Antibody Fv variants against a Thermaceae YbjN domain-containing protein

Target sequence: MYTDASPLTADELRVVLDQLHYQVERLEEDRFSIVYTTGLKASLVTYGEPSKLRSLQLRAGFTGFNRIELRHINTWNRRYRFSKAYLDGDNDPVLEFDLWLEGASPELIMTFVREFEDSCNLFFSYIRMIDAELVE

Starting Fv: VH: EVQLVESGGGLVQPGGSLKLSCAASGFTFRYYFMNWVRQAPGKGLEWVARIQNPLGEDDTYYADSVKDRFTISRDDSKNTAYLQMNNLKTEDTAVYYCARLNILSNLALDYWGQGTLVTVSS VL: QTVVTQEPSLTVSPGGTVTLTCGSSTGAVTTLNYANWVQQKPGQAPRGLIGSTSSRLSGTPARFSGSLLGGKAALTLSGVQPEDEAEYYCLLSDLPHLVFGGGTKLTVL

A model of the two together, with the target as the first chain:
Amino acid sequence: MYTDASPLTADELRVVLDQLHYQVERLEEDRFSIVYTTGLKASLVTYGEPSKLRSLQLRAGFTGFNRIELRHINTWNRRYRFSKAYLDGDNDPVLEFDLWLEGASPELIMTFVREFEDSCNLFFSYIRMIDAELVE
Amino acid sequence: EVQLVESGGGLVQPGGSLKLSCAASGFTFRYYFMNWVRQAPGKGLEWVARIQNPLGEDDTYYADSVKDRFTISRDDSKNTAYLQMNNLKTEDTAVYYCARLNILSNLALDYWGQGTLVTVSS
Amino acid sequence: QTVVTQEPSLTVSPGGTVTLTCGSSTGAVTTLNYANWVQQKPGQAPRGLIGSTSSRLSGTPARFSGSLLGGKAALTLSGVQPEDEAEYYCLLSDLPHLVFGGGTKLTVL
């Protein structure tokens, strides 16, 4: 049975994020910074009105990698679900997660944030081993 | 707290086989590369083998001295790395350590176990 | 194959400064060798001190510093303490292998 839940507000999102025990800072009306346990910083962007959020995007950029090519990005995207990886305009690897909020519970949002940390750690290990030539 | 615990050492005759285990806890095992390093009595450290994580397709690398006789493997569901040692020789006598290679940070062997002794003797 | 060379032994007075070096038979050591320094005291398991040339691992005292010096990896101990008496191993990545040096026995007198 579906419940008739009120739309999630940006203030209510902050309360949910606080339960994760990451360091969270609201930078703009539609943007949060999350510092993960490894020190990795992620950007969380909200979409929709602050009183009725529609979706979230988590994003992390990875700088200092010189040997990452589009074929490596393609391999990641084929092998790993949920995320989108790409190279930005400076050829830096980027990882993103997206979540629709209609029907989402606070626990789903917390899972979304935690699973992004896991994906970032795996992605970092992947691009690091390529860039450091630890694979053939 | 990160812990690595080796087991499976013992006395074995030349030409024999032995399988070592390295049980890991306190970290997300599947992120990391695992290594075996050995130390013969009174001697220095010698790198033996490395296994990558699943992103590296669990690729394996060996010192020339053990290549084709030793096989490193891992079972991420059990947080355990293994070293299968076949056709053992007296020069394989050593304390065998497992060590974690921290691919997420400084590419260091940052945590070591206490070691397990393998003695190859008639 | 690659040989990694360290001083067999060095002696330093308490409070003194000493530098251990680590050279490679294949050429100059660079940051792409990801030099590690590992400490081992008698009867104990090895302990990592430094990775990626200069990065201190958790629990490594600030008196330990890593660098590149004259085409070699270097471990400098400033203000040496009696408990620093140990064997120190250098580890270089020379793909696809990792190669340990022979170790330097540091005596604190």
């Amino acid at each position: 049975m579906y419940t008739d839940a009120s739309p999630l507000t940006a203030d209510e999102l902050r309360v949910v994020l606080d339960q994760l025990h990451y360091q969270v800072e609201r930078l703009e009306e539609d943007r949060f910074s999350i510092v993960y346990t490894t020190g990795l910083k992620a950007s969380l962007v909200t979409y929709g009105e602050p009183s009725k959020l529609r979706s979230l995007q988590l994003r992390a950029g990875f700088t200092g990698f010189n040997r990452i090519e589009l074929r490596h990005i393609n391999t990641w995207n084929r092998r790993y679900r949920f995320s989108k990886a790409y190279l930005d305009g400076d050829n830096d690897p980027v990882l993103e997660f997206d979540l629709w909020l209609e029907g989402a519970s606070p626990e789903l949002i917390m899972t979304f944030v935690r699973e992004f940390e896991d994906s970032c750690n795996l992605f970092f290990s992947y691009i690091r081993m390529i860039d450091a030539e630890l694979v053939e | 707290e990160v812990q690595l615990v080796e087991s499976g050492g013992g006395l074995v005759q030349p030409g024999g086989s032995l399988k070592l285990s390295c049980a890991a806890s306190g970290f997300t095992f599947r992120y990391y590369f695992m290594n075996w390093v050995r130390q013969a009595p009174g001697k220095g450290l010698e790198w033996v083998a490395r296994i990558q994580n699943p992103l590296g397709e669990d690729d394996t690398y060996y010192a020339d001295s053990v290549k084709d006789r030793f096989t490193i493997s891992r079972d991420d569901s059990k947080n355990t790395a293994y070293l299968q040692m076949n056709n053992l020789k007296t020069e394989d006598t050593a304390v065998y350590y497992c060590a974690r290679l921290n691919i997420l940070s400084n590419l260091a062997l940052d945590y070591w176990g206490q070691g397990t002794l393998v003695t190859v003797s008639s | 194959q690659t040989v990694v060379t360290q001083e067999p032994s060095l002696t330093v007075s308490p409070g003194g400064t000493v530098t251990l070096t680590c050279g490679s038979s294949t050429g100059a050591v660079t940051t792409l060798n990801y030099a590690n320094w590992v400490q081992q005291k008698p009867g104990q398991a090895p302990r990592g001190l430094i990775g990626s040339t200069s990065s201190r691992l958790s629990g490594t005292p600030a008196r330990f510093s890593g660098s590149l010096l004259g085409g070699k990896a270097a471990l400098t101990l400033s203000g040496v303490q009696p408990e620093d008496e140990a064997e120190y191993y250098c580890l270089l990545s020379d793909l696809p292998h990792l190669v340990f040096g022979g170790g330097t026995k540091l005596t604190v007198l």

The site on this YbjN domain-containing protein comprises a helical stretch from Asp118 to Ala132, the tail from Glu133 to Glu136, and nearby Arg67, Arg79 and Tyr80. Binder residues are labelled heavy or light and numbered sequentially along each chain; all others belong to the target. Every structure and binding effect here is computed rather than measured. The starting Fv, the initial lead, cannot be placed reliably on the target.

Design 1, heavy p.Leu104Trp/p.Leu107Asp, is predicted to perform worse than the current lead. One CDR-H3 leucine becomes a bulky aromatic and another an acid. Neither Fv has a dependable binding mode, so contacts cannot explain the difference. Both edits are dropped.

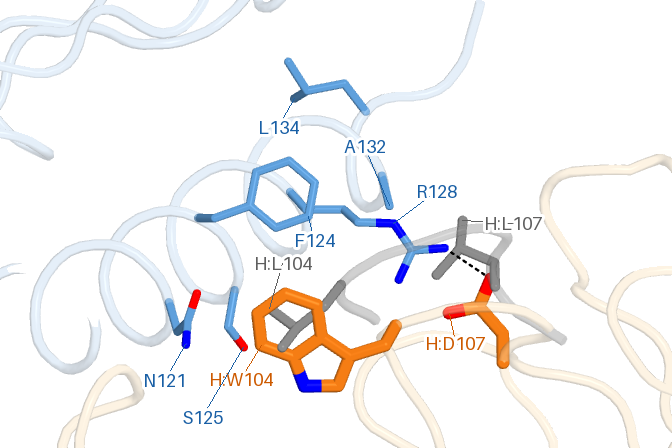
Heavy p.Leu104Trp/p.Leu107Asp near Asn121, Phe124 and Arg128, with old side chains gray, new ones orange and target residues blue. In every panel, a dashed line is a polar contact in that particular model; a bond that most other predictions lack is treated as absent in the text.

Design 2 is light p.Leu95Lys, and its computed effect on binding is strongly favorable. The Fv now takes a well-defined position, with the new CDR-L3 lysine lying against Glu133 and forming a salt bridge to it. Leucine offers that carboxylate no partner, so charge pairing plausibly helps seat the binder on the acidic tail. This becomes the current lead.

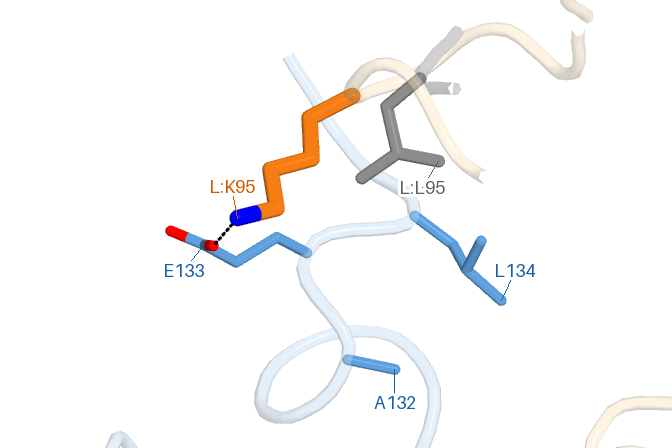
Light p.Leu95Lys beside Ala132, Glu133 and Leu134.

Design 3, heavy p.Ile103Leu/light p.Leu32His, produces looser predicted binding than the current lead. In CDR-L1, light His32 rests against Arg67, which the leucine only grazes. In CDR-H3, heavy Leu103 keeps the isoleucine's contacts with Ser125, Arg128 and Met129. Elsewhere, heavy Phe33 and heavy Pro54 lose Ser125, and new hydrogen bonds to Ser125 and Asp131 apparently do not compensate. Neither edit is kept.

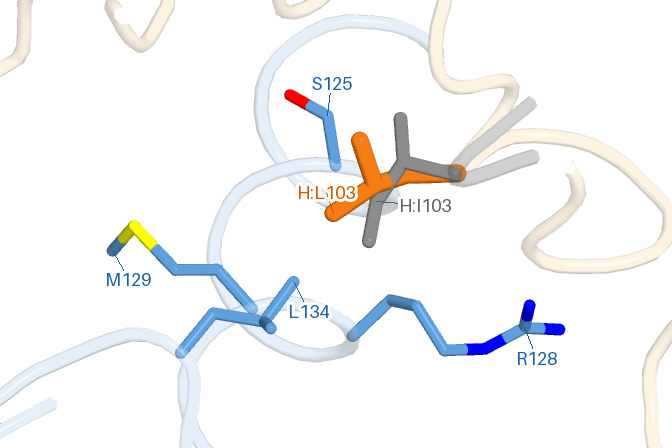
Heavy p.Ile103Leu with Ser125, Arg128 and Met129.

Under heavy p.Ile103Leu alone, design 4, the interface is expected to weaken. The residue retains its partners and its backbone hydrogen bond to Arg128, but again heavy Phe33 leaves Ser125, and heavy Pro54 leaves Ser125 and Tyr126. These losses therefore do not need the light-chain edit. Moving the side-chain branch outward by one carbon may disturb how neighboring loops meet the helix. Heavy Ile103 stays.

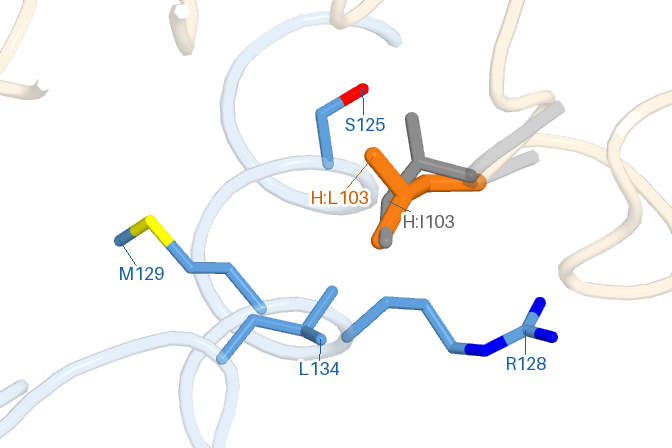
Heavy p.Ile103Leu among Ser125, Arg128, Met129 and Leu134.

Design 5 carries light p.Tyr34Val; modelled binding is greatly diminished. The CDR-L1 tyrosine covers Ala132 at the end of the helix, whereas valine hardly reaches it. Heavy Arg50 also loses its packing against Leu134, and heavy Gln52 its hydrogen bond to that residue's backbone. A partner as small as alanine probably needs the ring's reach, and the tyrosine is retained.

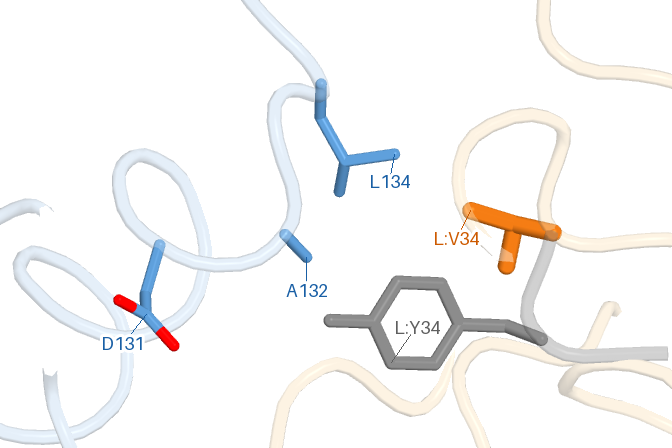
Light p.Tyr34Val near Asp131, Ala132 and Leu134.

Design 6, heavy p.Arg30Leu, is predicted to perform far worse than the current lead. The CDR-H1 arginine forms a salt bridge with Asp118, which leucine trades for nonpolar contact with Leu122. Heavy Phe33 and heavy Pro54 also lose helix contacts. Hydrophobic contact seems a poor substitute for the charge pair, and the edit is discarded.

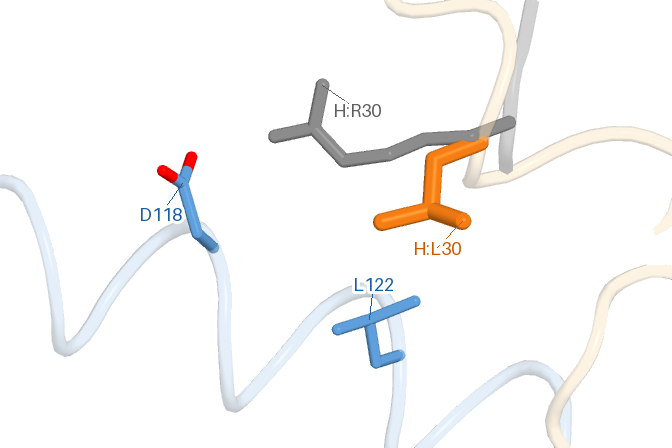
Heavy p.Arg30Leu with Asp118 and Leu122.

For design 7, heavy p.Leu101Asp/p.Ile103Gln, the computed verdict is strongly unfavorable. In the lead, heavy Leu101 just brushes Leu134, while heavy Ile103 sits against Ser125, Arg128 and Met129. With both made polar, the Fv has no reliable placement. The cost of burying an acid and an amide near nonpolar side chains is a likely cause, though their shares cannot be separated. The lead is unchanged.

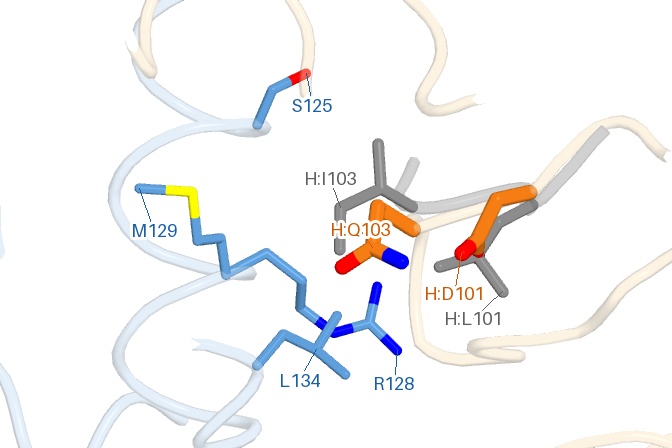
Heavy p.Leu101Asp/p.Ile103Gln laid onto the earlier design's pose, with Ser125, Arg128, Met129 and Leu134.

Design 8, heavy p.Arg50Phe, gives much looser modelled binding than the current lead. The CDR-H2 arginine lies along Leu134 and hydrogen-bonds to its backbone. Phenylalanine touches Val135 instead and has no side-chain donor, and the hydrogen bond from heavy Gln52 to the Leu134 backbone disappears too. The tail's main chain appears to need polar partners, so the arginine stays.

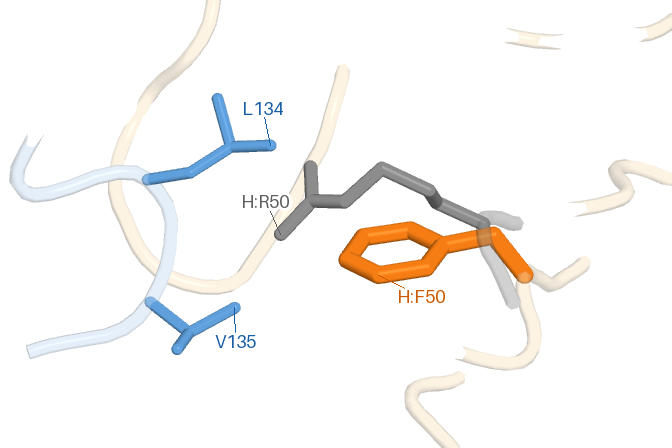
Heavy p.Arg50Phe beside Leu134 and Val135.

Under heavy p.Leu55Ala, design 9, the interface is predicted to become stronger. The CDR-H2 leucine touches Trp76, Arg79, Tyr80 and Tyr126, and alanine keeps only Tyr126. Meanwhile heavy Asn53 gains a hydrogen bond to Ser125 and light Pro96 reaches Leu134, although some packing on Ser125 and Met129 is lost. Contacts alone do not explain the gain, but a smaller side chain may let the loop settle with less crowding. This becomes the current lead, with light Lys95 carried along.

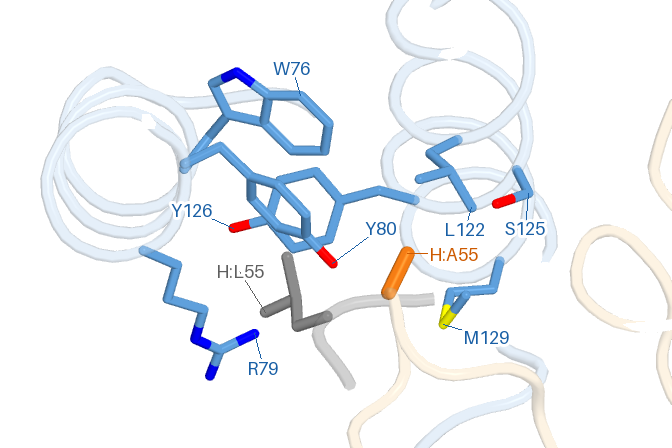
Heavy p.Leu55Ala facing Trp76, Arg79, Tyr80 and Tyr126.

Design 10 carries heavy p.Arg30Phe/p.Asn53Leu; computed binding is sharply diminished. Heavy Phe30 meets Leu122 in place of the Asp118 salt bridge. Heavy Leu53 gives up the Ser125 hydrogen bond and spreads over Leu122, Ser125, Tyr126 and Met129, while contacts with Leu134 are lost elsewhere. Design 6 suggests that removing the arginine could suffice, so the effect of heavy Leu53 remains open. Both edits are dropped.

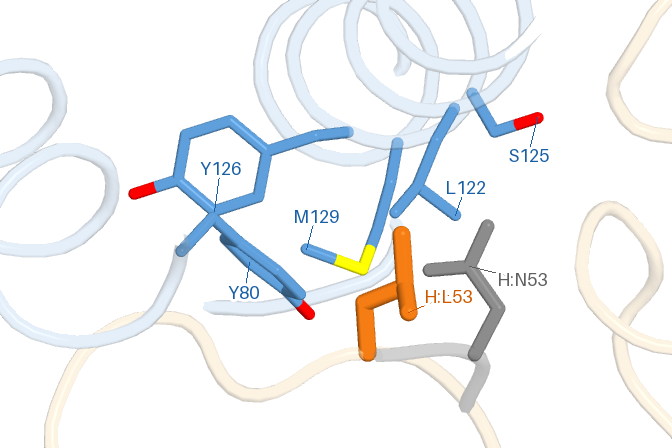
Heavy p.Asn53Leu with Leu122, Ser125, Tyr126 and Met129, the old binder laid onto the new pose.

Design 11, light p.Ser93Phe, is predicted to perform about on a par with the current lead. The CDR-L3 serine scarcely reaches Leu134, whereas the ring rests against it, joined by heavy Phe33. Heavy Tyr61, in the framework, loses Val135, which may offset the better cover of the leucine. The lead keeps its serine.

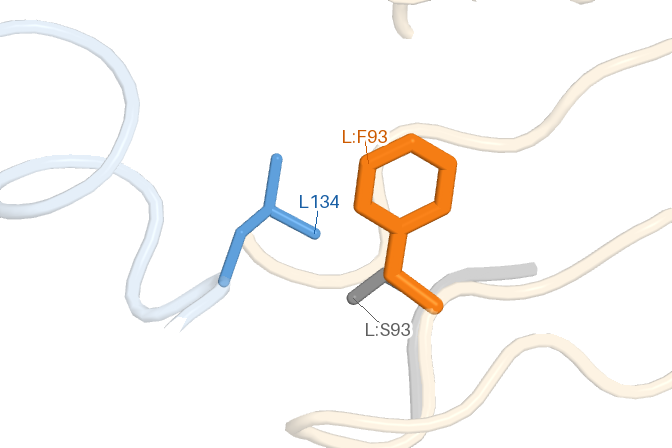
Light p.Ser93Phe next to Leu134.

Design 12 is heavy p.Ala55Ile/p.Ser105Phe, and the modelled effect is strongly unfavorable. Heavy Ile55 extends beyond Tyr126 to Trp76, Tyr80, Leu122 and Met129. Heavy Phe105, in CDR-H3, keeps the backbone hydrogen bond to Arg128 but finds no partner for its ring. Tail contacts with Leu134 and Val135 are lost. Crowding at heavy 55 would agree with design 9, although either edit could be responsible. Neither is carried forward.

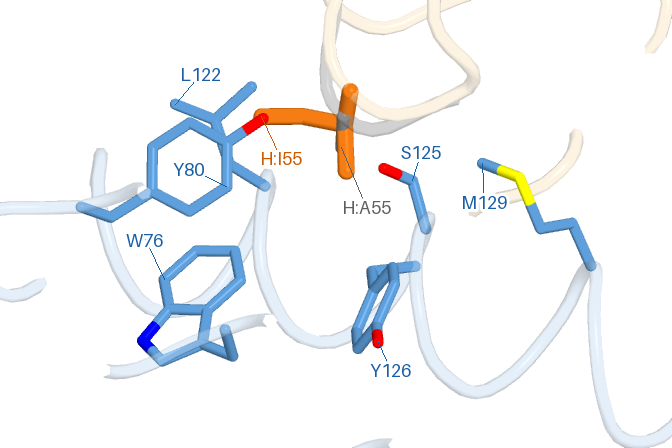
Heavy p.Ala55Ile among Trp76, Tyr80, Leu122, Tyr126 and Met129.

Design 13, heavy p.Arg50Ser, yields far looser predicted binding than the current lead. Serine makes no lasting contact with the target, so the arginine's packing and hydrogen bond at Leu134 both go. Heavy Tyr61 and light Pro96 also lose tail contacts. Together with design 8, this suggests that the position needs both length and a hydrogen-bond donor. The edit is discarded.

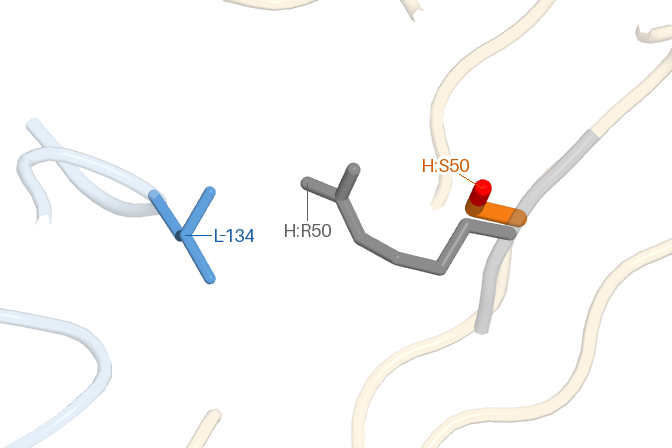
Heavy p.Arg50Ser with Leu134.

Under light p.Ser93Phe/p.Pro96Val, design 14, the interface is expected to strengthen. Light Phe93 again covers Leu134, and light Val96 lies along Leu134, Val135 and Glu136, as the proline does. Some packing is lost: heavy Arg50 with Leu134, heavy Tyr61 with Val135, and light Lys95 with Glu133. Since the phenylalanine alone is neutral on the same lead, the gain points to the valine, by itself or in combination. The contacts give no clear reason, but releasing proline's backbone constraint may help CDR-L3 fit the tail. Both edits enter the current lead.

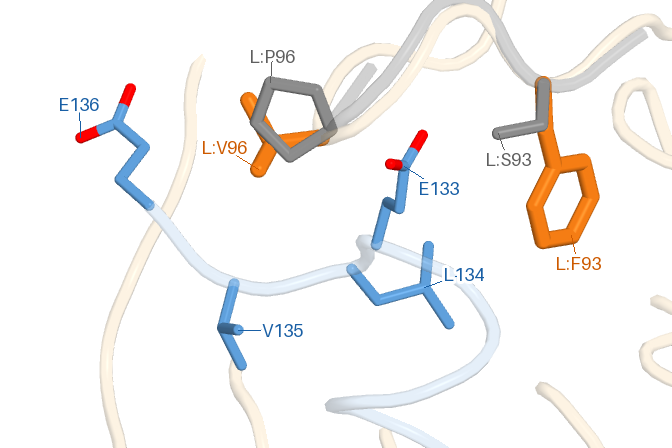
Light p.Ser93Phe/p.Pro96Val along Glu133, Leu134, Val135 and Glu136.

Design 15 carries heavy p.Ile103Phe/light p.Phe93His; predicted binding is diminished. Heavy Phe103 gains Phe124 but leaves Met129, and neighboring heavy Leu104 loses Asn121 and Ser125. The backbone hydrogen bond from heavy Ser105 to Arg128 gives way to one from heavy Leu104. The more polar light His93 only skims Leu134. A shifted CDR-H3, poorer cover of Leu134, or both could account for the result, and neither edit is kept.

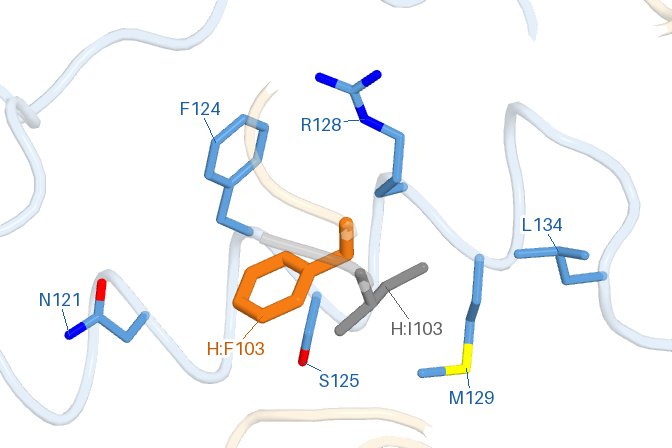
Heavy p.Ile103Phe near Phe124, Ser125, Arg128 and Met129.

Design 16, heavy p.Ile103Met, is modelled to perform about as well as the current lead. Methionine preserves the contacts with Ser125, Arg128 and Met129, including the backbone hydrogen bond, and also reaches Leu134. Light Lys95 touches Glu133 again. The flexible, unbranched chain may adapt to this surface more easily than leucine, though its added reach brings no clear benefit. Heavy Ile103 stays.

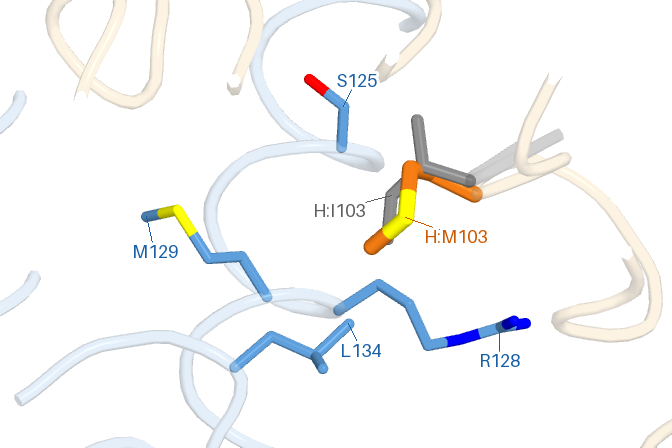
Heavy p.Ile103Met with Ser125, Arg128, Met129 and Leu134.

The best of the series is design 14, which combines heavy p.Leu55Ala with light p.Ser93Phe/p.Leu95Lys/p.Pro96Val. It has a confidently modelled interface and is predicted to bind far better than the starting Fv.

Final Fv: VH: EVQLVESGGGLVQPGGSLKLSCAASGFTFRYYFMNWVRQAPGKGLEWVARIQNPAGEDDTYYADSVKDRFTISRDDSKNTAYLQMNNLKTEDTAVYYCARLNILSNLALDYWGQGTLVTVSS VL: QTVVTQEPSLTVSPGGTVTLTCGSSTGAVTTLNYANWVQQKPGQAPRGLIGSTSSRLSGTPARFSGSLLGGKAALTLSGVQPEDEAEYYCLLFDKVHLVFGGGTKLTVL

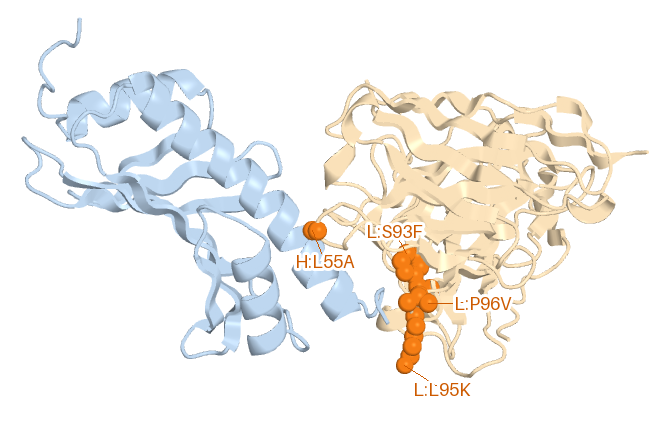
The whole final complex, with the target pale blue, the binder pale orange and side chains that differ from the start as orange spheres.

Along the helix, the predictions favor arginine at heavy 30 to pair with Asp118, and isoleucine or methionine at heavy 103 against Ser125, Arg128 and Met129. They also favor a small side chain at heavy 55 beside Tyr126, and tyrosine at light 34 over Ala132. Heavy Tyr31, Asn53 and Glu57 add polar links to the target's Asp118, Ser125 and Arg79 respectively, and heavy Leu104 and Leu107 add packing, though none of these is tested alone.

At the tail, the predictions favor a long hydrogen-bond donor, arginine, at heavy 50 for the Leu134 backbone, and nonpolar light Val96 together with light Phe93. Lysine is strongly preferred to leucine at light 95, although its Glu133 salt bridge does not persist in the final model. They argue against hydrophobic replacements for either arginine, shortening heavy 50 or light 34, leucine at heavy 103, and making heavy 101 and 103 polar together. A side chain that touches more of this target does not necessarily improve predicted binding.